The target is a YopX family protein from Bacillus.

Target sequence: MNTAYRVWDGEQMHYWDDKGISLEIKGIEWVLWRDDGDGGRVKIAESHEEDTALMWGAGVKDKNRKEIYVADIAGGERYNYRWFNVLIKFGEYEQDASGGEYSGSECIGFYAEAIDPEERDEFGCRVIQEYERQESLLEFTGVEVIGNAYQNPEMLGGAAE

Starting nanobody binder, numbered sequentially rather than by an antibody scheme: QVQLQESGGGLVQAGGSLRLSCTTSGFTLVIAAISWFRQAPGEEREFVGAIELIQGITDYADSVKGRFTISRDNAKNTFYLQMNSLKTEDTAVYYCAKGNKLSLSRSPESAKYWGQGTQVTVSS

Computed backbone of the complex, before any changes:
């Protein structure tokens, strides 16, 4: 089982293996605690607070052996040496193993979504094919985590240049 | 260039249901979170709810919790606000909004892009 997690508290990211960190889960609610060094504990964040998030690890590591989590922003290389940034997500997505020739299969799980699906190279050609907008992390020859949506929100949700 | 556009507002009797839509266009970088606000005449804009699109985490104002649900379609450019068990105090112009942060913020000041709004009127 994958037990890796991290929590955004609105200002800092806390990881499951940080010293003194523990996560309490009650149904859909959670509380993140830190040991106070005196037998007690201090509440760091909880699910009902504004600007908090609990993120699970995807169970795979990037090329630098870093655990990949939901909300990670990563760079990835395809077999044809095209490289583009992706956002790591969990949910339903469509996977097309045919290279665009047929309708894709519906999937549920961890996947990579192109951050700039309309990106063009220096010659005006599209970097990303339609079927590459959402796909399994295994479709990349290499993945490198370069940030995440909480610490690097400027990388999402805008008009590309 | 970038736009949010609400639709689906109208007149409904108390206890009824209504579904609002928010269609996004002009965004070339992936959208990670969408919020809904409402404004009654003479009042400030009030948070209704939000969804972050990475894991589907939602947040709702206490006044609508259990009655309203935010979702999106699988085509991923339309977001919905399903409003059930409507009350006369739900009468307002409803707006969808997007800020620059992924974090679900309840503050209207955190939103950078707004739709034009759609009127919802709940009669007794």
């Amino acid at each position: 089982m994958n037990t890796a997690y991290r929590v955004w508290d609105g200002e800092q990211m806390h990881y499951w293996d940080d010293k003194g960190i523990s996560l309490e889960i009650k149904g859909i609610e959670w509380v993140l605690w830190r040991d106070d060094g005196d037998g007690g504990r201090v509440k760091i964040a909880e699910s009902h607070e504004e600007d908090t998030a609990l993120m699970w690890g995807a169970g795979v590591k990037d090329k630098n052996r870093k655990e990949i989590y939901v909300a990670d922003i990563a760079g990835g290389e395809r077999y044809n040496y095209r490289w583009f940034n992706v956002l790591i997500k969990f949910g339903e997505y469509e996977q097309d193993a045919s290279g665009g020739e047929y309708s894709g299969s519906e999937c549920i799980g961890f996947y990579a979504e192109a951050i700039d699906p309309e990106e063009r190279d220096e010659f005006g050609c599209r970097v990303i094919q339609e079927y590459e907008r959402q796909e399994s992390l295994l479709e990349f020859t290499g993945v490198e985590v370069i940030g995440n949506a909480y610490q690097n929100p400027e990388m999402l949700g805008g008009a590309a240049e | 260039q970038v736009q949010l556009q609400e639709s689906g507002g109208g007149l409904v009797q108390a206890g009824g249901s209504l579904r609002l839509s928010c269609t996004t266009s002009g965004f070339t970088l992936v959208i990670a979170a969408i919020s809904w606000f409402r404004q009654a005449p003479g009042e400030e804009r009030e948070f209704v709810g939000a969804i972050e699109l990475i894991q589907g985490i939602t947040d709702y104002a206490d006044s609508v919790k259990g009655r309203f649900t935010i979702s999106r379609d699988n085509a991923k450019n339309t977001f919905y606000l399903q409003m059930n068990s409507l009350k006369t105090e739900d009468t307002a112009v409803y707006y969808c909004a997007k800020g620059n942060k992924l974090s679900l913020s309840r503050s209207p000041e955190s939103a950078k892009y707004w739709g034009q709004g759609t009127q919802v009127t709940v009669s007794s």

All structures and binding effects here are model predictions, and experiments might show otherwise.

## Trial 1

With phenylalanine in place of Gln55 (CDR2) and lysine in place of Asn100 (CDR3), is the binder predicted to become less sticky?

Result: Yes, far less sticky in the model. Gln55 hydrogen-bonds to the backbone of target Leu54, which a phenylalanine side chain cannot do. That loss may matter, but the variant has no reliable pose and neither edit is isolated.

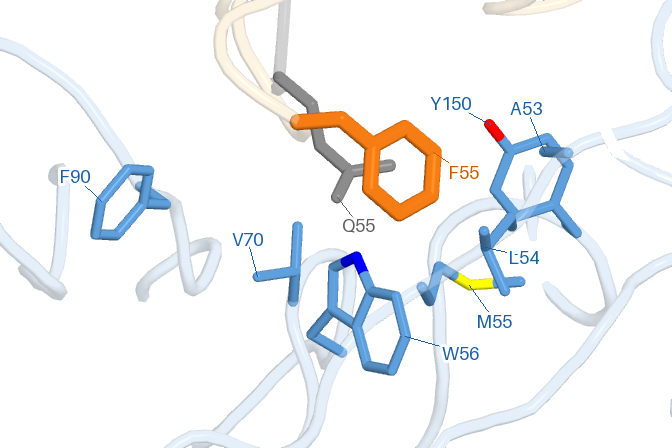
Phenylalanine in place of Gln55 near target Leu54 and Val70, with the old side chain gray, the new orange and target residues blue. These views use one predicted model apiece and draw its polar contacts as dashes; the text goes by what most predictions agree on, which may be fewer bonds.

## Trial 2

Does the binder gain or lose predicted affinity with arginine in place of Ser103 and histidine in place of Tyr113, both in CDR3?

Result: It loses predicted affinity. Arg103 lies against target Asp51 and Tyr150 but lacks serine's hydrogen bond to Asp51, while His113 only grazes target Glu161. The binder shifts and sheds backbone hydrogen bonds elsewhere. A small hydroxyl may suit this acidic spot better than a long, positive side chain.

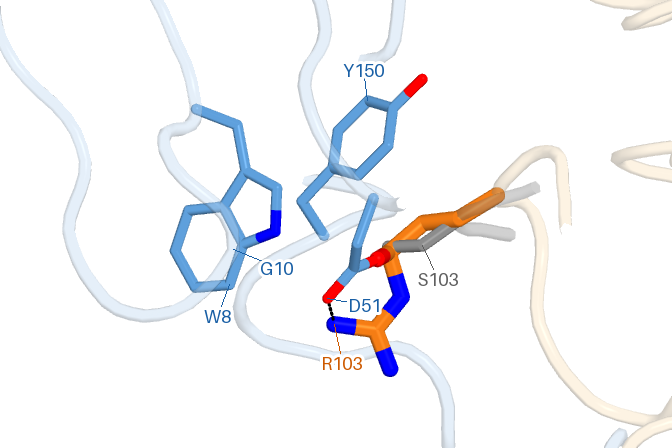
Arginine in place of Ser103, near target Asp51 and Tyr150.

## Trial 3

With isoleucine in place of Val30 (CDR1) and serine in place of Gly99 (CDR3), is predicted binding stronger or weaker?

Result: Neither; it is predicted to be about equal, so the starting design remains the current lead. The binder shifts, and Ile30 meets target Leu87 instead of Ile115, giving up valine's backbone hydrogen bonds. Gains and losses may cancel. Position 99 makes no lasting contact either way.

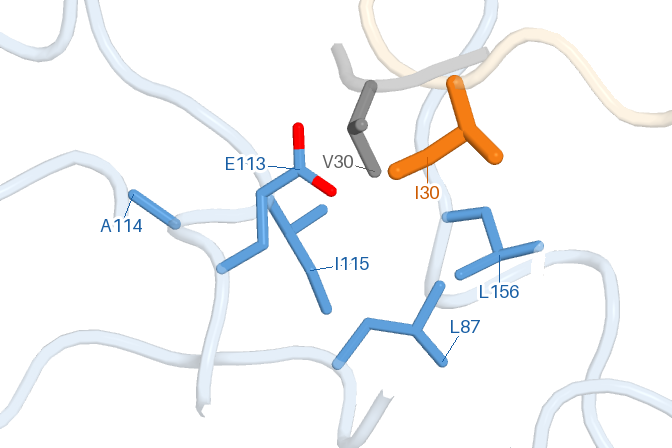
Isoleucine in place of Val30, near target Leu87 and Ile115.

## Trial 4

Could leucine in place of Val30 and threonine in place of Ser103 cost the binder some modelled grip?

Result: No, the modelled grip tightens, and both edits carry forward. In a shifted pose, Leu30 spans target Leu87, Glu113 and Ile115, and its backbone bonds to target Lys89. Thr103 keeps the hydrogen bond to target Asp51 while adding contact with Thr52 and Tyr150. Either edit could help through fuller packing.

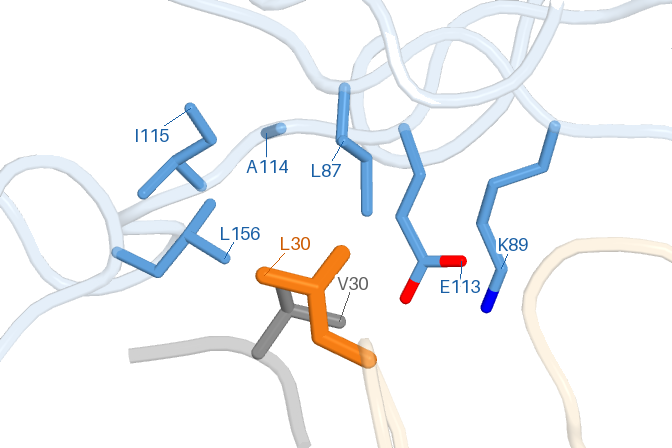
Leucine in place of Val30, near target Leu87, Lys89, Glu113 and Ile115.

## Trial 5

Do tyrosine in place of Ile54 (CDR2) and lysine in place of Ser110 (CDR3) make the binder less sticky in the model?

Result: Yes, predicted stickiness falls sharply. In the current lead, Ile54 rests on target Ala71 and Ser110 hydrogen-bonds to target Glu50. The variant cannot be placed reliably, so crowding by the tyrosine ring is only a possibility.

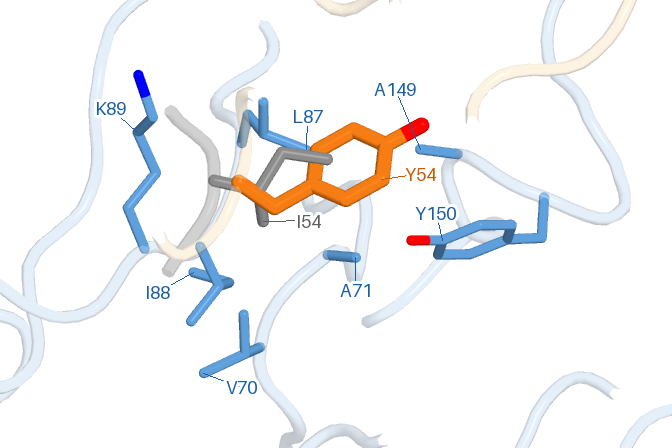
Tyrosine in place of Ile54, near target Ala71 and Leu87.

## Trial 6

Is predicted affinity gained or lost with threonine in place of Ile54 and serine in place of Asn100?

Result: Predicted affinity drops. Thr54 retains the backbone hydrogen bond with target Phe90 but loses isoleucine's contact with Ala71, suggesting that it is too small or polar for this nonpolar patch. Ser100, like asparagine, merely brushes target Ala160.

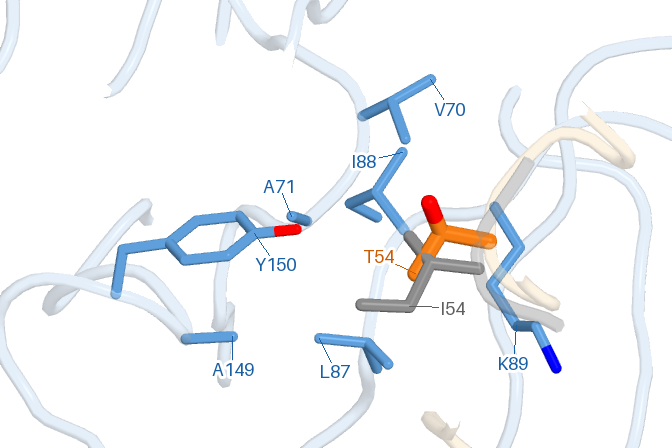
Threonine in place of Ile54, near target Ala71 and Leu87.

## Trial 7

Which word fits predicted binding with glycine in place of Ala32 (CDR1) and serine in place of Gly56 (CDR2): stronger or weaker?

Result: Stronger, by a large predicted margin, and both edits join the current lead. Gly56 hardly reaches target Phe90, whereas serine's hydroxyl hydrogen-bonds to its backbone, plausibly anchoring the loop. Position 32 has no stable contact before or after, though glycine could help indirectly.

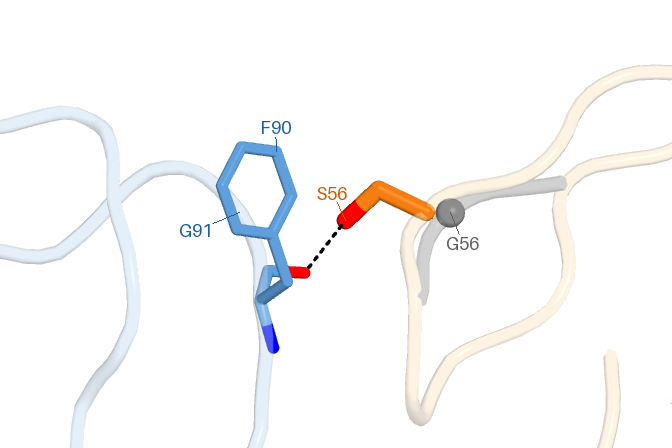
Serine in place of Gly56, near target Phe90 and Gly91.

## Trial 8

Could tyrosine in place of both Leu53 (CDR2) and Leu102 (CDR3) loosen the predicted grip?

Result: Yes, the predicted grip loosens greatly. Tyr53 preserves the backbone bond to target Lys89. Tyr102 still touches target Tyr150 but loses leucine's backbone bond to it and the contact with target Ala149. The ring may fit poorly there, although either edit could be responsible.

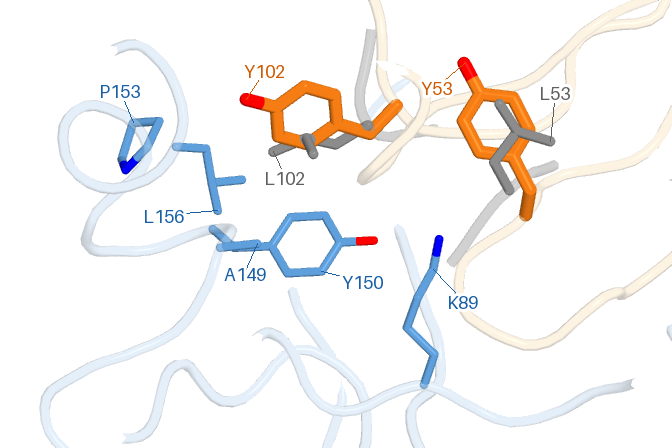
Tyrosine in place of Leu53 and Leu102, near target Lys89, Ala149 and Tyr150.

## Trial 9

With valine in place of Ile31 (CDR1) and leucine in place of Thr58 (CDR2), is the binder expected to be less sticky?

Result: No, it is predicted to be stickier, and both edits are kept. Val31 gives up target Leu156 but stays against Ala159 and Ala160. Binder Asn100 and Leu102 now also reach that Ala160, perhaps because the smaller valine leaves room. Neither residue at position 58 contacts the target consistently.

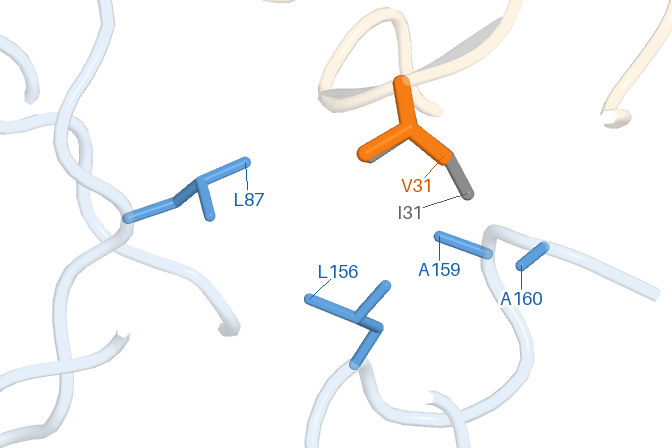
Valine in place of Ile31, near target Leu156, Ala159 and Ala160.

## Trial 10

Does a variant with proline in place of Leu30 and isoleucine in place of Val31 gain or lose computed affinity?

Result: It loses computed affinity heavily. Leu30 now touches target Leu87, Glu113, Ile115, Leu156 and Ala159; proline keeps only Leu87 and drops the backbone bond to target Lys89. The binder shifts, possibly because proline's rigid ring distorts the loop. Ile31, back against target Leu156, may share the cost.

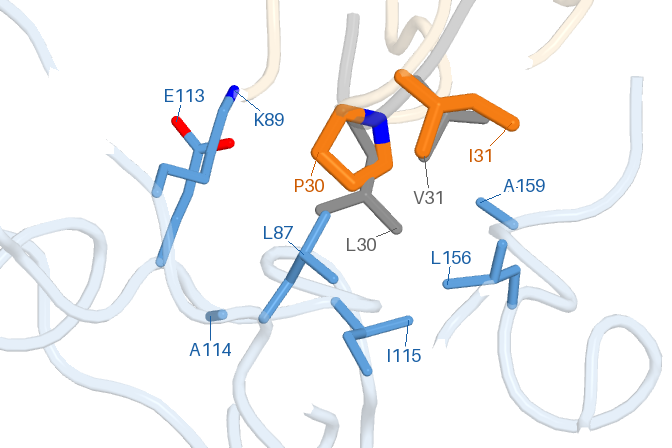
Proline in place of Leu30 and isoleucine in place of Val31, near target Leu87, Ile115 and Leu156.

## Trial 11

Is modelled binding stronger or weaker with leucine in place of Ile54 and histidine in place of Lys101 (CDR3)?

Result: Weaker, in the model. Binder Leu54 keeps isoleucine's contacts and adds target Tyr150. The likelier cause is position 101, where lysine forms salt bridges with target Glu50 and Asp51 and the mostly neutral histidine finds no lasting partner.

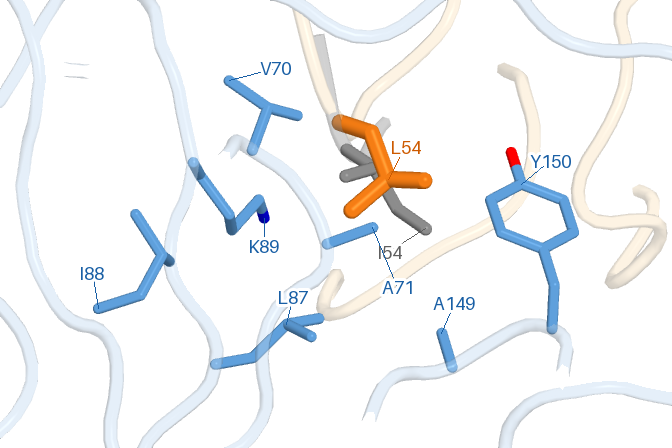
Leucine in place of Ile54, near target Ala71, Leu87 and Tyr150.

## Trial 12

Could phenylalanine in place of Leu29 (CDR1) and valine in place of Leu102 cost some predicted grip?

Result: Yes, the predicted grip loosens. Phe29 maintains the backbone bond to target Lys89. Val102 still rests on target Ala149 and Tyr150 but loses Ala160 and the backbone bond to Tyr150, suggesting that leucine's extra reach matters.

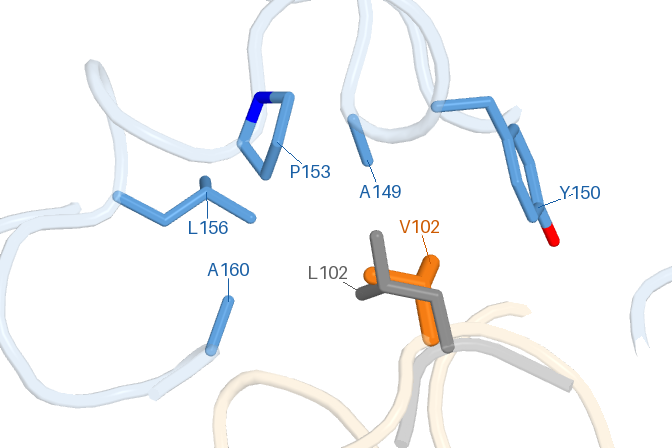
Valine in place of Leu102, near target Ala149, Tyr150 and Ala160.

## Trial 13

With glutamate in place of Leu53 and valine in place of Leu102, does predicted stickiness fall?

Result: Yes, the binder is predicted to be far less sticky. Val102 retains only target Tyr150. Despite its complementary charge, Glu53 scarcely meets target Lys89, and binder positions 29, 30 and 53 all lose their backbone bonds to that lysine. The milder loss with Val102 in trial 12 suggests that glutamate adds harm.

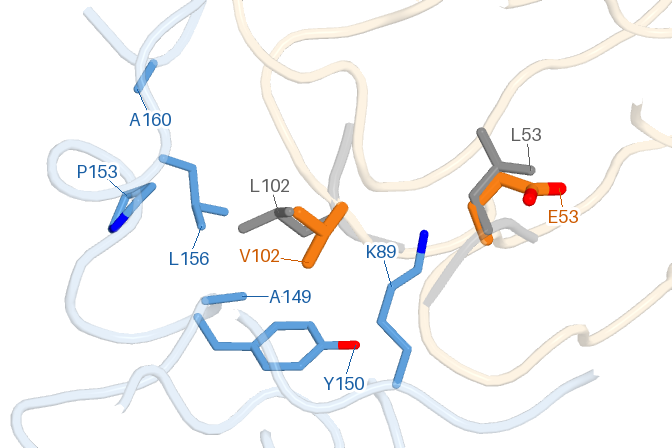
Glutamate in place of Leu53 and valine in place of Leu102, near target Lys89 and Tyr150.

## Trial 14

Does predicted affinity rise or fall with tryptophan in place of Ile54 and arginine in place of Gln55?

Result: Predicted affinity falls steeply. In the current lead, Ile54 sits against target Ala71 and Leu87, while Gln55 touches target Met55 and Val70 and bonds to the backbone of target Leu54. The larger replacements may not fit, but no dependable pose is available to show this.

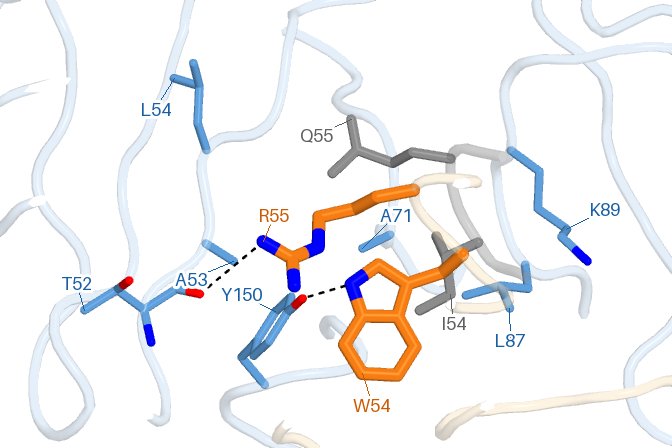
Tryptophan in place of Ile54 and arginine in place of Gln55, near target Leu54, Ala71 and Leu87.

## Trial 15

With isoleucine in place of Leu30 and histidine in place of Lys101, is computed binding stronger or weaker?

Result: Much weaker, as computed. His101 again forfeits the salt bridges to target Glu50 and Asp51. Ile30 keeps target Leu87, Ile115 and Ala159 but misses Glu113 and Leu156, perhaps because it branches closer to the backbone than leucine does.

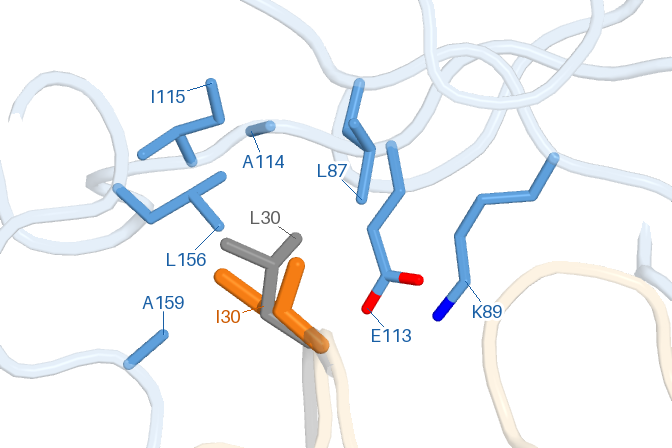
Isoleucine in place of Leu30, near target Leu87, Glu113, Ile115 and Leu156.

## What the predictions favor

The best design overall comes from trial 9, with Leu30, Val31, Gly32, Ser56, Leu58 and Thr103. It has a confidently modelled interface and is predicted to bind far better than the start.

Final sequence: QVQLQESGGGLVQAGGSLRLSCTTSGFTLLVGAISWFRQAPGEEREFVGAIELIQSILDYADSVKGRFTISRDNAKNTFYLQMNSLKTEDTAVYYCAKGNKLTLSRSPESAKYWGQGTQVTVSS

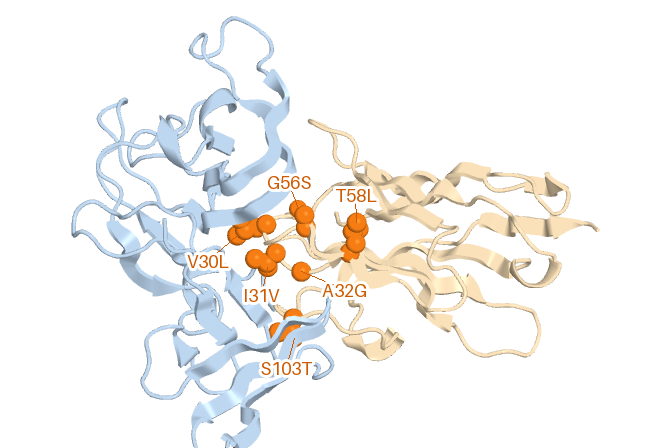
The final complex, with the target pale blue, the binder pale orange and side chains that differ from the start as orange spheres.

The predictions favor aliphatic side chains of well-matched size: leucine at binder position 30 against target Leu87 and Ile115, valine at 31 against target Ala159 and Ala160, isoleucine at 54 against target Ala71, and leucine at 102 against target Ala149 and Tyr150.

Around these, they favor binder Gln55 and Ser56 for hydrogen bonds to the target's backbone, plus a positive charge at 101 and a small hydroxyl at 103 facing target Glu50 and Asp51. The binder's backbone at 29, 30 and 53 should stay within reach of target Lys89.

They disfavor aromatic rings at 54, 55 and 102, proline at 30, glutamate at 53, threonine at 54, histidine at 101, valine at 102 and arginine at 55 or 103. Because the edits come in pairs, each single-position preference remains an inference.